# Editing a nanobody against diaminopimelate epimerase

The target was diaminopimelate epimerase from Lachnospiraceae.

Target sequence: MARQIIFHKYQGTENGFLIYDIRKNGGEMNDGLLHMIQSRNFGMDLDGILVGPYLIDGSLKMKLLDRQGNEVSMKKESADVPVSYMKEAGYLPGECPQMEQRPEKIYCWC

Starting nanobody, numbered sequentially rather than by an antibody scheme: QVQLVESGGGLVQVGGSLRLSCVVSGSIGSINFLGWYRQAPGKRREMVADIVFTGVTFYAGSVKGRFTISRDNAKKTSYLQMNNVKPEDTGVYYCRLEDSYDYWGQGTQVTVSS

Folding the sequences together gives this model.
């Protein structure tokens, strides 16, 4: 059956991410979704796919994946993107940081 | 010991309303999610609604606009208000608490009669 999948697109000056929110989509990232992402042009070069949020040791975190689905380290200059997204989406309390560009919601059919 | 106890299930007519409650006993981590899941016979358990400790909510597409999840942090209770119920809403409804651990209730039966 076809279902709607939600991604958020973040494109800053020097970085670009897709964000897959497991709560909004009701499920984990999987190989089928990765193949769909690989087959699409999102109009930018991607540094990776942020997946989450996950509760790890009492903290909310997002994992960064490359296009092959391998977990990779977040660059220091992009380290605030996951936290900013989680505040914007309402997972964390506090003021939403001022970002030059807010994540854009993108709907895809799977 | 953390335990989740659901209540409020039963028979409801198509188009009717029902309110489910889930009481959590024991300690809850400060960063947490409370949720409601359901399982019909022969089907996989599916997410119905989820509510973050901040109050932000998420819903399955099939229930959006008909069901409302809420929480009372002082009572350690989550609620699922089910309105305009349909036959496909029939199933066992499970409360879920996620903090550093993942906890499930025993389930409460909801049966929608025509």
């Amino acid at each position: 059956m076809a279902r709607q999948i939600i991604f958020h697109k973040y494109q800053g000056t020097e970085n670009g991410f897709l964000i897959y929110d497991i709560r909004k989509n009701g499920g984990e990232m999987n190989d089928g979704l990765l193949h769909m992402i690989q087959s699409r042009n999102f109009g930018m070069d991607l540094d990776g796919i942020l997946v989450g949020p996950y509760l790890i040791d009492g903290s909310l975190k997002m994992k960064l994946l490359d296009r092959q689905g391998n977990e990779v380290s977040m660059k220091k200059e992009s380290a605030d993107v996951p936290v900013s997204y989680m505040k914007e989406a309402g997972y964390l309390p506090g003021e939403c940081p001022q970002m030059e560009q807010r994540p854009e919601k993108i709907y895809c059919w799977c | 010991q953390v335990q989740l106890v659901e209540s409020g299930g039963g028979l409801v007519q198509v188009g009717g309303s029902l309110r489910l409650s889930c009481v959590v006993s024991g300690s809850i981590g400060s960063i947490n999610f409370l949720g409601w899941y359901r399982q019909a016979p022969g089907k996989r358990r599916e997410m119905v609604a989820d509510i973050v400790f901040t109050g932000v909510t998420f819903y399955a597409g099939s229930v959006k606009g008909r069901f409302t999840i809420s929480r009372d942090n002082a009572k350690k209770t989550s609620y699922l208000q089910m309105n305009n119920v349909k036959p496909e809403d029939t199933g066992v409804y499970y409360c879920r608490l996620e903090d550093s651990y993942d906890y499930w209730g025993q389930g409460t039966q909801v049966t929608v009669s025509s």

Every structure and binding outcome described here was predicted by computation, and none was measured.

1. Once F to K at position 33 was introduced into CDR1, the nanobody became a far weaker predicted binder. In the starting design, which served as the baseline, F33 lay against the target's R23, L55, L60 and Y91. The mutant could not be placed reliably on the target. A positive charge probably suited neither this largely hydrophobic patch nor the arginine within it.

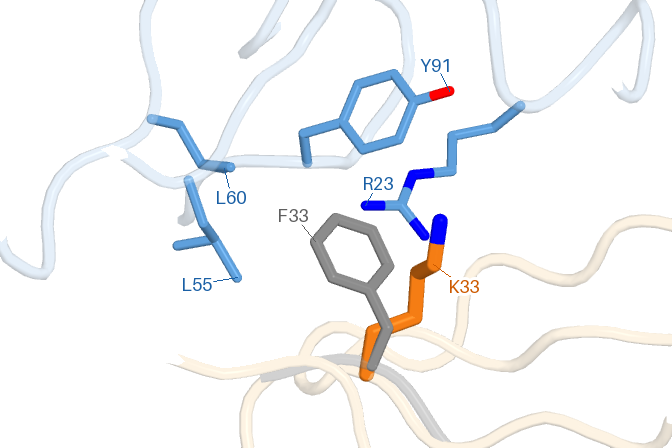
F to K at position 33, laid onto the baseline pose, with the old side chain gray, the new one orange, and target R23, L55, L60 and Y91 blue. In every panel, a dashed line is a polar contact in that particular model; a bond that most other predictions lack is treated as absent in the text.

2. Here F to L at position 33 and F to I at position 53 sharply lowered predicted binding. F53, in CDR2, had rested on target P93, and with both rings replaced no dependable binding arrangement emerged. Aromatic rings stack well on proline, so the loss of F53 may have mattered, but the effects of the two edits could not be separated.

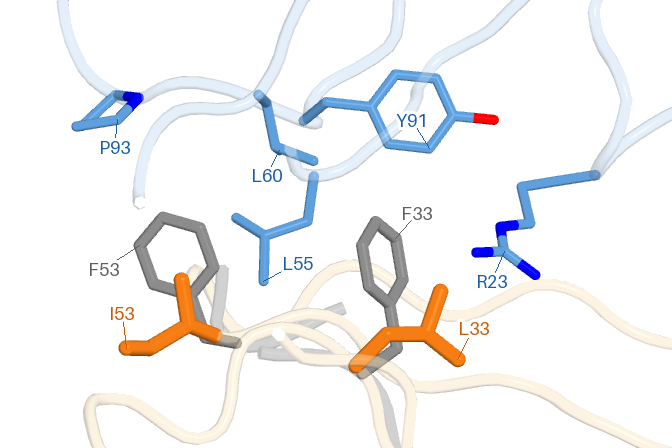
F to L at position 33 and F to I at position 53, with target R23, L55, L60, Y91 and P93.

3. Carrying V to I at position 52 and T to K at position 54, the binder was severely impaired in predicted binding relative to the baseline. In CDR2, V52 had packed against target Y91, while T54 had hydrogen-bonded to the backbone of target G90. The mutant's placement was uncertain. Crowding by the larger isoleucine, loss of the threonine hydroxyl, or both could have been responsible.

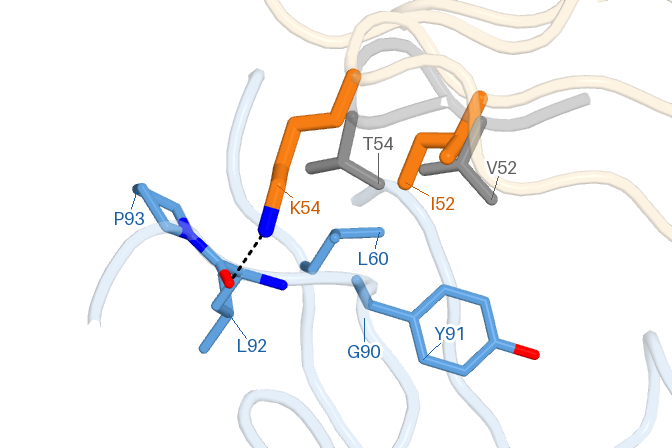
V to I at position 52 and T to K at position 54, with target L60, G90, Y91, L92 and P93.

4. The complex formed with the binder bearing F to L at position 58 was predicted to be about as tight as the baseline complex. Leucine at this CDR2 position met the same target residues as phenylalanine: R23, K24 and Y91. Hydrophobic bulk apparently sufficed without a ring. The edit offered no clear gain and was not kept.

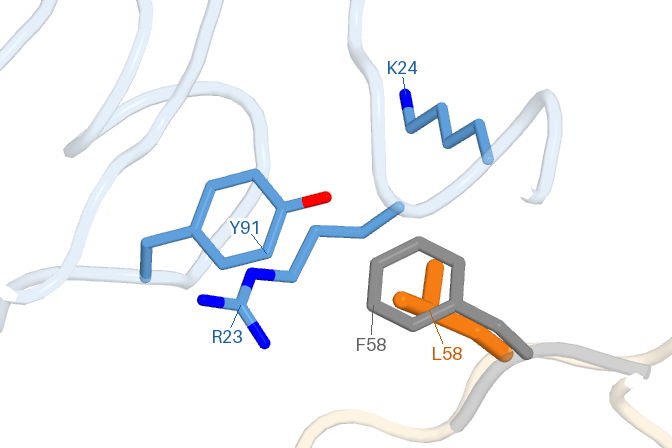
F to L at position 58, beside target R23, K24 and Y91.

5. Once F to V at position 33 and D to S at position 99 were introduced, the nanobody became a tighter predicted binder. V33 kept only target R23 of the partners F33 had reached, while position 99, in CDR3, grazed target L55 both before and after. Elsewhere, the binder's framework residue M47 gained packing on R23, and its R96 no longer sat close to that like charge. Binder I31 lost contact with target L55, and binder S100 lost a hydrogen bond to the backbone of target G58. A better environment around R23 may have outweighed these losses, although neither edit could be credited alone. This mutant became the baseline.

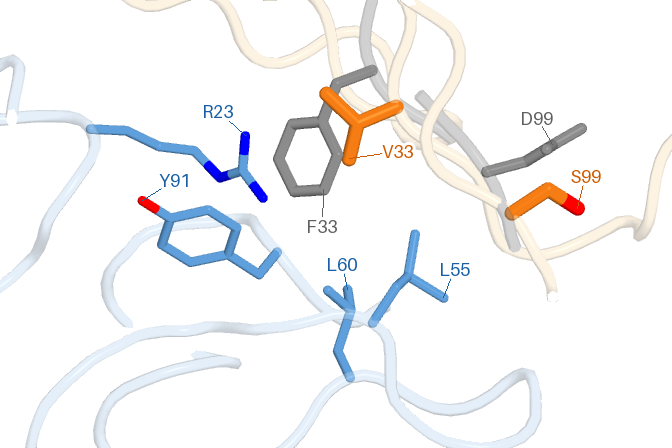
F to V at position 33 and D to S at position 99, with target R23, L55, L60 and Y91.

6. Here I to L at position 31 and E to A at position 98 greatly reduced computed binding. I31, in CDR1, had leaned on target L60, and E98, in CDR3, had formed a salt bridge with target R23 while packing against L55. No trustworthy pose was found for the mutant. Alanine cannot pair with arginine, which offered a plausible cause, but the leucine could also have contributed.

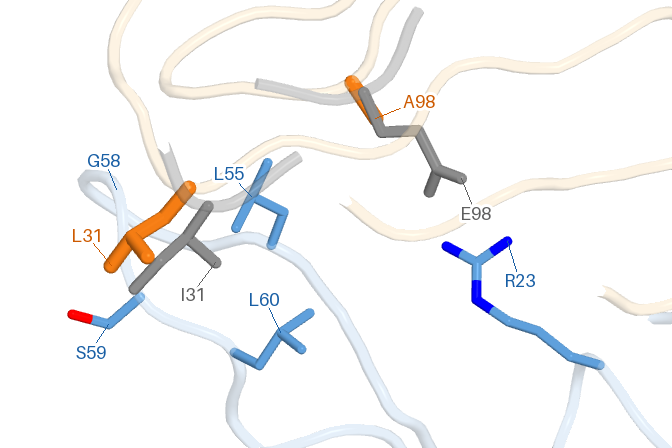
I to L at position 31 and E to A at position 98, with target R23, L55, G58, S59 and L60.

7. Carrying I to V at position 31, the binder was essentially unchanged in predicted binding. Valine retained the contact with target L60 and added one with L55, while binder M47 lost its packing on target R23. The site appeared to accept a smaller side chain that, like isoleucine, branches at the beta carbon. The baseline kept I31.

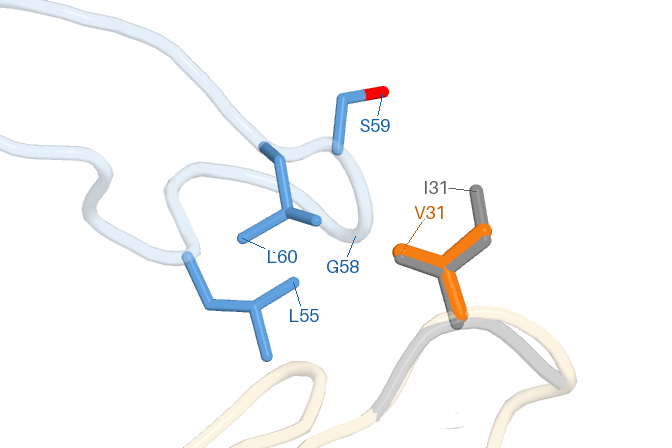
I to V at position 31, near target L55, G58, S59 and L60.

8. The complex with the binder bearing N to M at position 32 and S to L at position 99 was expected to be far looser than with the baseline. Both original residues had only brushed target L55, and the mutant had no well-defined placement. Such slight contacts did not explain so large a loss, though the bulkier side chains may have disturbed CDR1 or CDR3.

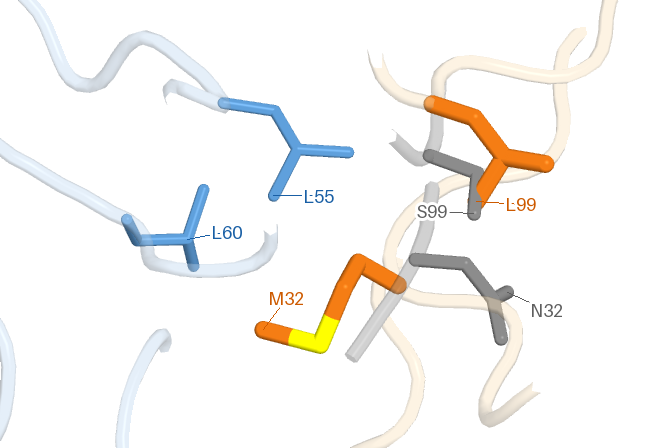
N to M at position 32 and S to L at position 99, with target L55 and L60.

9. Once S to T at position 100 was introduced, predicted binding became neither appreciably tighter nor weaker. In the baseline, this CDR3 serine made only marginal contact with target G58, and threonine made no consistent contact with the target. There was apparently little to lose here, and the edit was not carried forward.

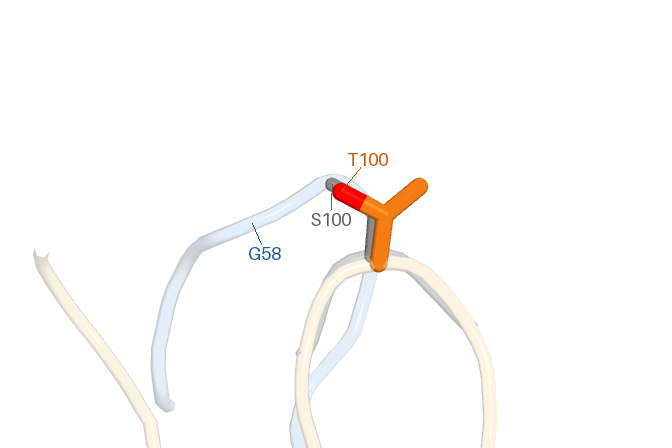
S to T at position 100, shown with target G58.

10. Here I to L at position 31 and V to I at position 52 lowered modelled binding steeply. The original residues had packed against target L60 and Y91 respectively, whereas the mutant could not be positioned with confidence. Each edit had now appeared in two unfavorable pairs, but neither alone. Because both preserved hydrophobicity, side-chain shape probably mattered at one or both sites.

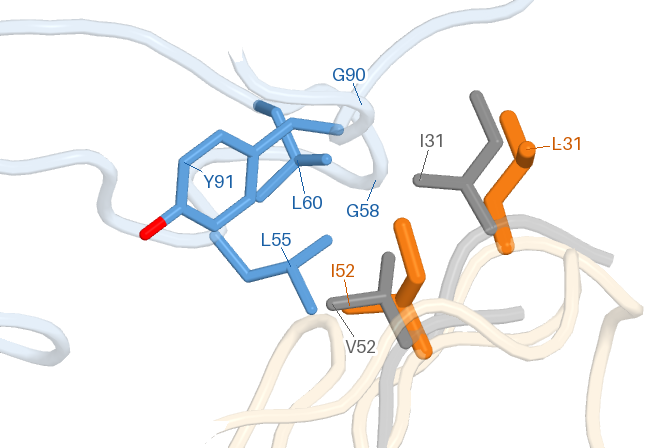
I to L at position 31 and V to I at position 52, laid onto the baseline pose, with target L55, G58, L60, G90 and Y91.

11. Carrying D to S at position 50, the binder was improved in predicted binding over the baseline. This CDR2 aspartate had formed a salt bridge with target R23, which serine scarcely reached, so the contacts alone did not account for the gain. Binder E98 already paired with that arginine, and stripping water from a second carboxylate may have cost more than its salt bridge returned. The new baseline carried S50 along with V33 and S99.

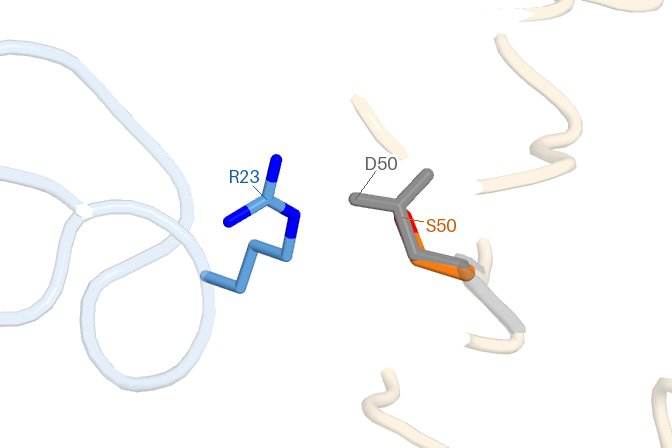
D to S at position 50, beside target R23.

12. The complex with the binder bearing E to S at position 98 was predicted to be much looser than with the new baseline. Glutamate had supplied the remaining salt bridge to target R23 as well as packing on target L55, and without it no reliable pose emerged. This single edit suggested that the charge of E98, its reach, or both were central to the interface.

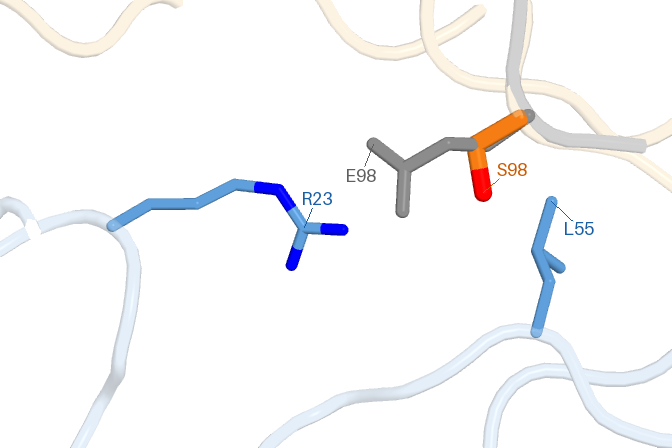
E to S at position 98, laid onto the baseline pose, with target R23 and L55.

13. Once S to N at position 50 was introduced, the nanobody became a much weaker predicted binder. Serine had lightly touched target R23, and the mutant's position on the target was unresolved. Asparagine is close in size to the aspartate tolerated earlier, so bulk alone was an unlikely cause. It may have taken up similar room without the compensating attraction to arginine.

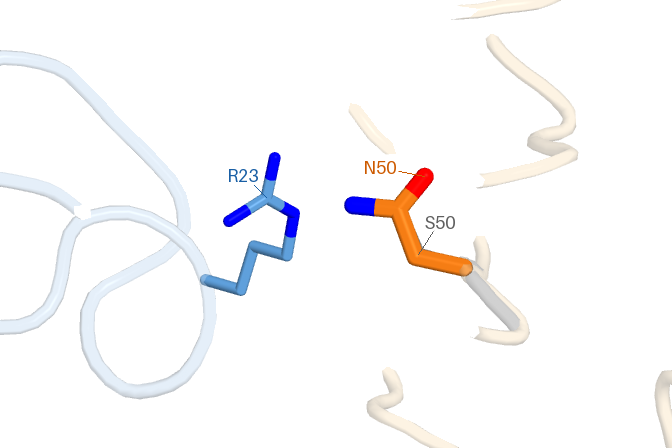
S to N at position 50, laid onto the baseline pose, with target R23.

14. Here V to Q at position 33 strongly lowered predicted binding. Valine had sat against target R23, while the glutamine mutant yielded no credible bound arrangement. Since the larger phenylalanine had been accommodated in the starting design, polarity and flexibility were likelier problems than size, in keeping with the earlier lysine result.

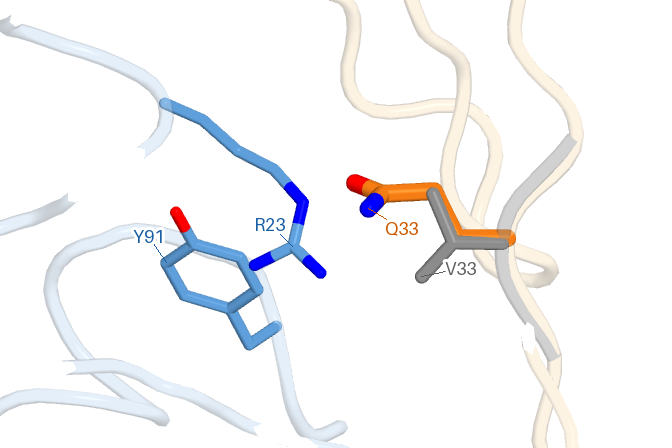
V to Q at position 33, laid onto the baseline pose, with target R23 and Y91.

15. Carrying T to L at position 54, the binder was impaired in computed binding. In the baseline, threonine hydrogen-bonded to the backbone of target G90 and packed against L92. Leucine kept the L92 contact and reached target P93, but the hydrogen bond disappeared, as did the packing of binder F53 on P93. The added hydrophobic contact apparently did not repay those losses.

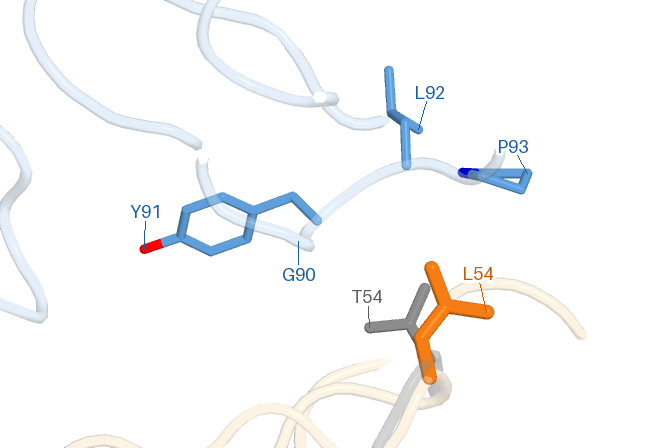
T to L at position 54, with target G90, Y91, L92 and P93.

16. The complex with the binder bearing V to D at position 33 and S to G at position 50 was expected to be far looser than with the baseline. V33 had packed on target R23, with S50 just within its reach, and the mutant lacked a convincing pose. Aspartate may have been too polar for position 33 despite the nearby positive charge, or glycine may have loosened CDR2. The paired edits left this open.

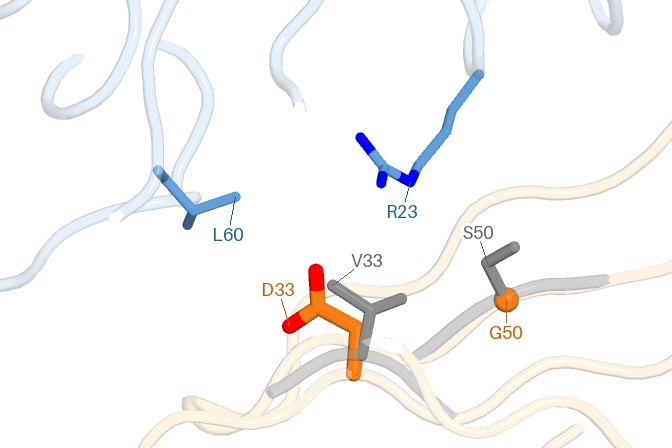
V to D at position 33 and S to G at position 50, laid onto the baseline pose, with target R23 and L60.

17. Once F to Y at position 53 and T to V at position 54 were introduced, predicted binding became far weaker. Where F53 had rested on target P93, tyrosine only skimmed L60, Y91, L92 and P93. Valine lost threonine's hydrogen bond to target G90 and its packing on L92, making only glancing contact with G90, Y91 and P93. Adding one hydroxyl and removing another seemed to unseat this part of CDR2, though neither edit was isolated.

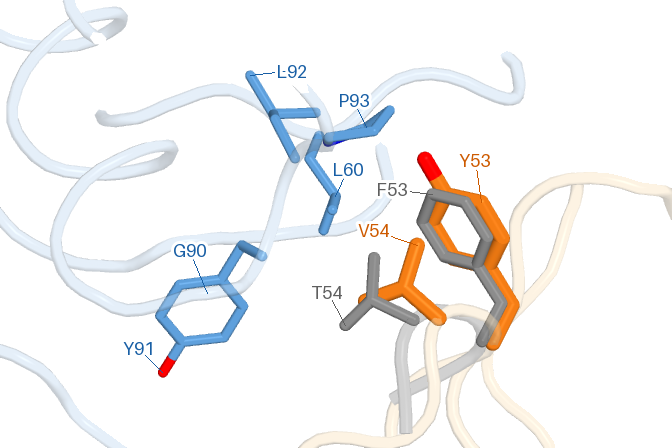
F to Y at position 53 and T to V at position 54, with target L60, G90, Y91, L92 and P93.

18. Here S to K at position 50 caused a large fall in predicted binding. A small residue at the edge of target R23 gave way to a long, positively charged one, and the binder could no longer be placed reliably. Charge repulsion and crowding were both plausible causes.

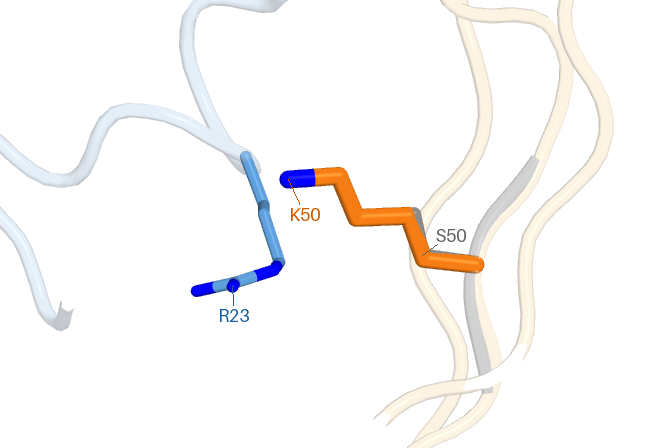
S to K at position 50, laid onto the baseline pose, with target R23.

19. Carrying F to E at position 58, the binder was greatly impaired in predicted binding. Glutamate still packed against target R23 and K24 and gained a salt bridge with K24. However, it lost the contact with target Y91, and binder M47 no longer packed on R23. Leucine had preserved the Y91 contact at no evident cost, which suggested that hydrophobic packing here was worth more than a new charge pair.

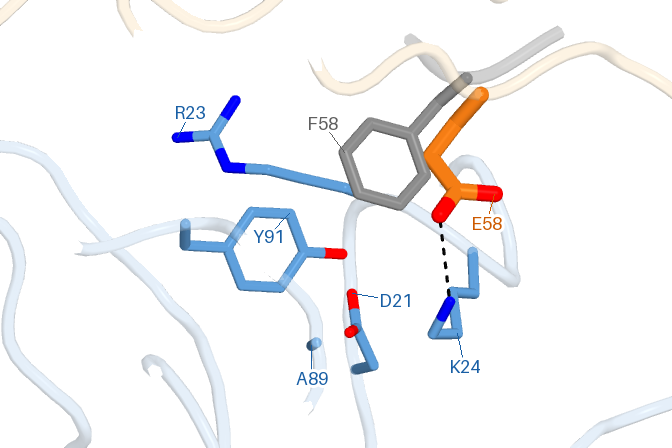
F to E at position 58, with target D21, R23, K24, A89 and Y91.

The best design overall was mutant 11, which combined F to V at position 33, D to S at position 50 and D to S at position 99. It was predicted to bind far better than the starting nanobody, and its interface was modelled with confidence.

Final sequence: QVQLVESGGGLVQVGGSLRLSCVVSGSIGSINVLGWYRQAPGKRREMVASIVFTGVTFYAGSVKGRFTISRDNAKKTSYLQMNNVKPEDTGVYYCRLESSYDYWGQGTQVTVSS

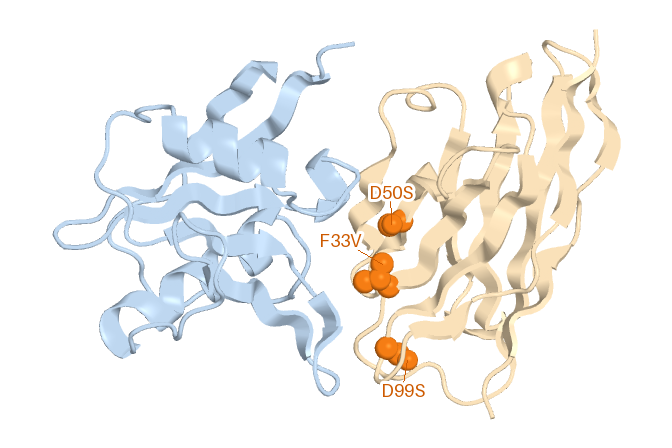
The whole final complex, with the target pale blue, the binder pale orange, and side chains that differ from the start as orange spheres.

The predictions favored a binder that surrounded target R23 with one acidic partner, E98, and nonpolar side chains, V33, M47 and F58. Nearby, a small neutral serine did best among the residues tried at binder position 50. Position 58 accepted phenylalanine or leucine, both of which reached target Y91, and position 31 accepted isoleucine or valine against target L60. Along the target loop from G90 to P93, the favored binder retained V52, F53 and the unedited V56 for packing, with T54 providing a hydrogen bond to the backbone. Serine at position 99 was favored only as part of a pair with V33, and serine and threonine were about equal at position 100.

The predictions disfavored charged or polar residues at binder position 33, asparagine or lysine at 50, glutamate at 58, and replacement of E98 or T54. On the less direct evidence of paired edits, they also argued for caution with leucine at 31, isoleucine at 52, substitutes for F53, and added bulk at 32 or 99. A salt bridge was not an advantage in itself: the favored design kept the one at position 98 and did without those available at 50 and 58.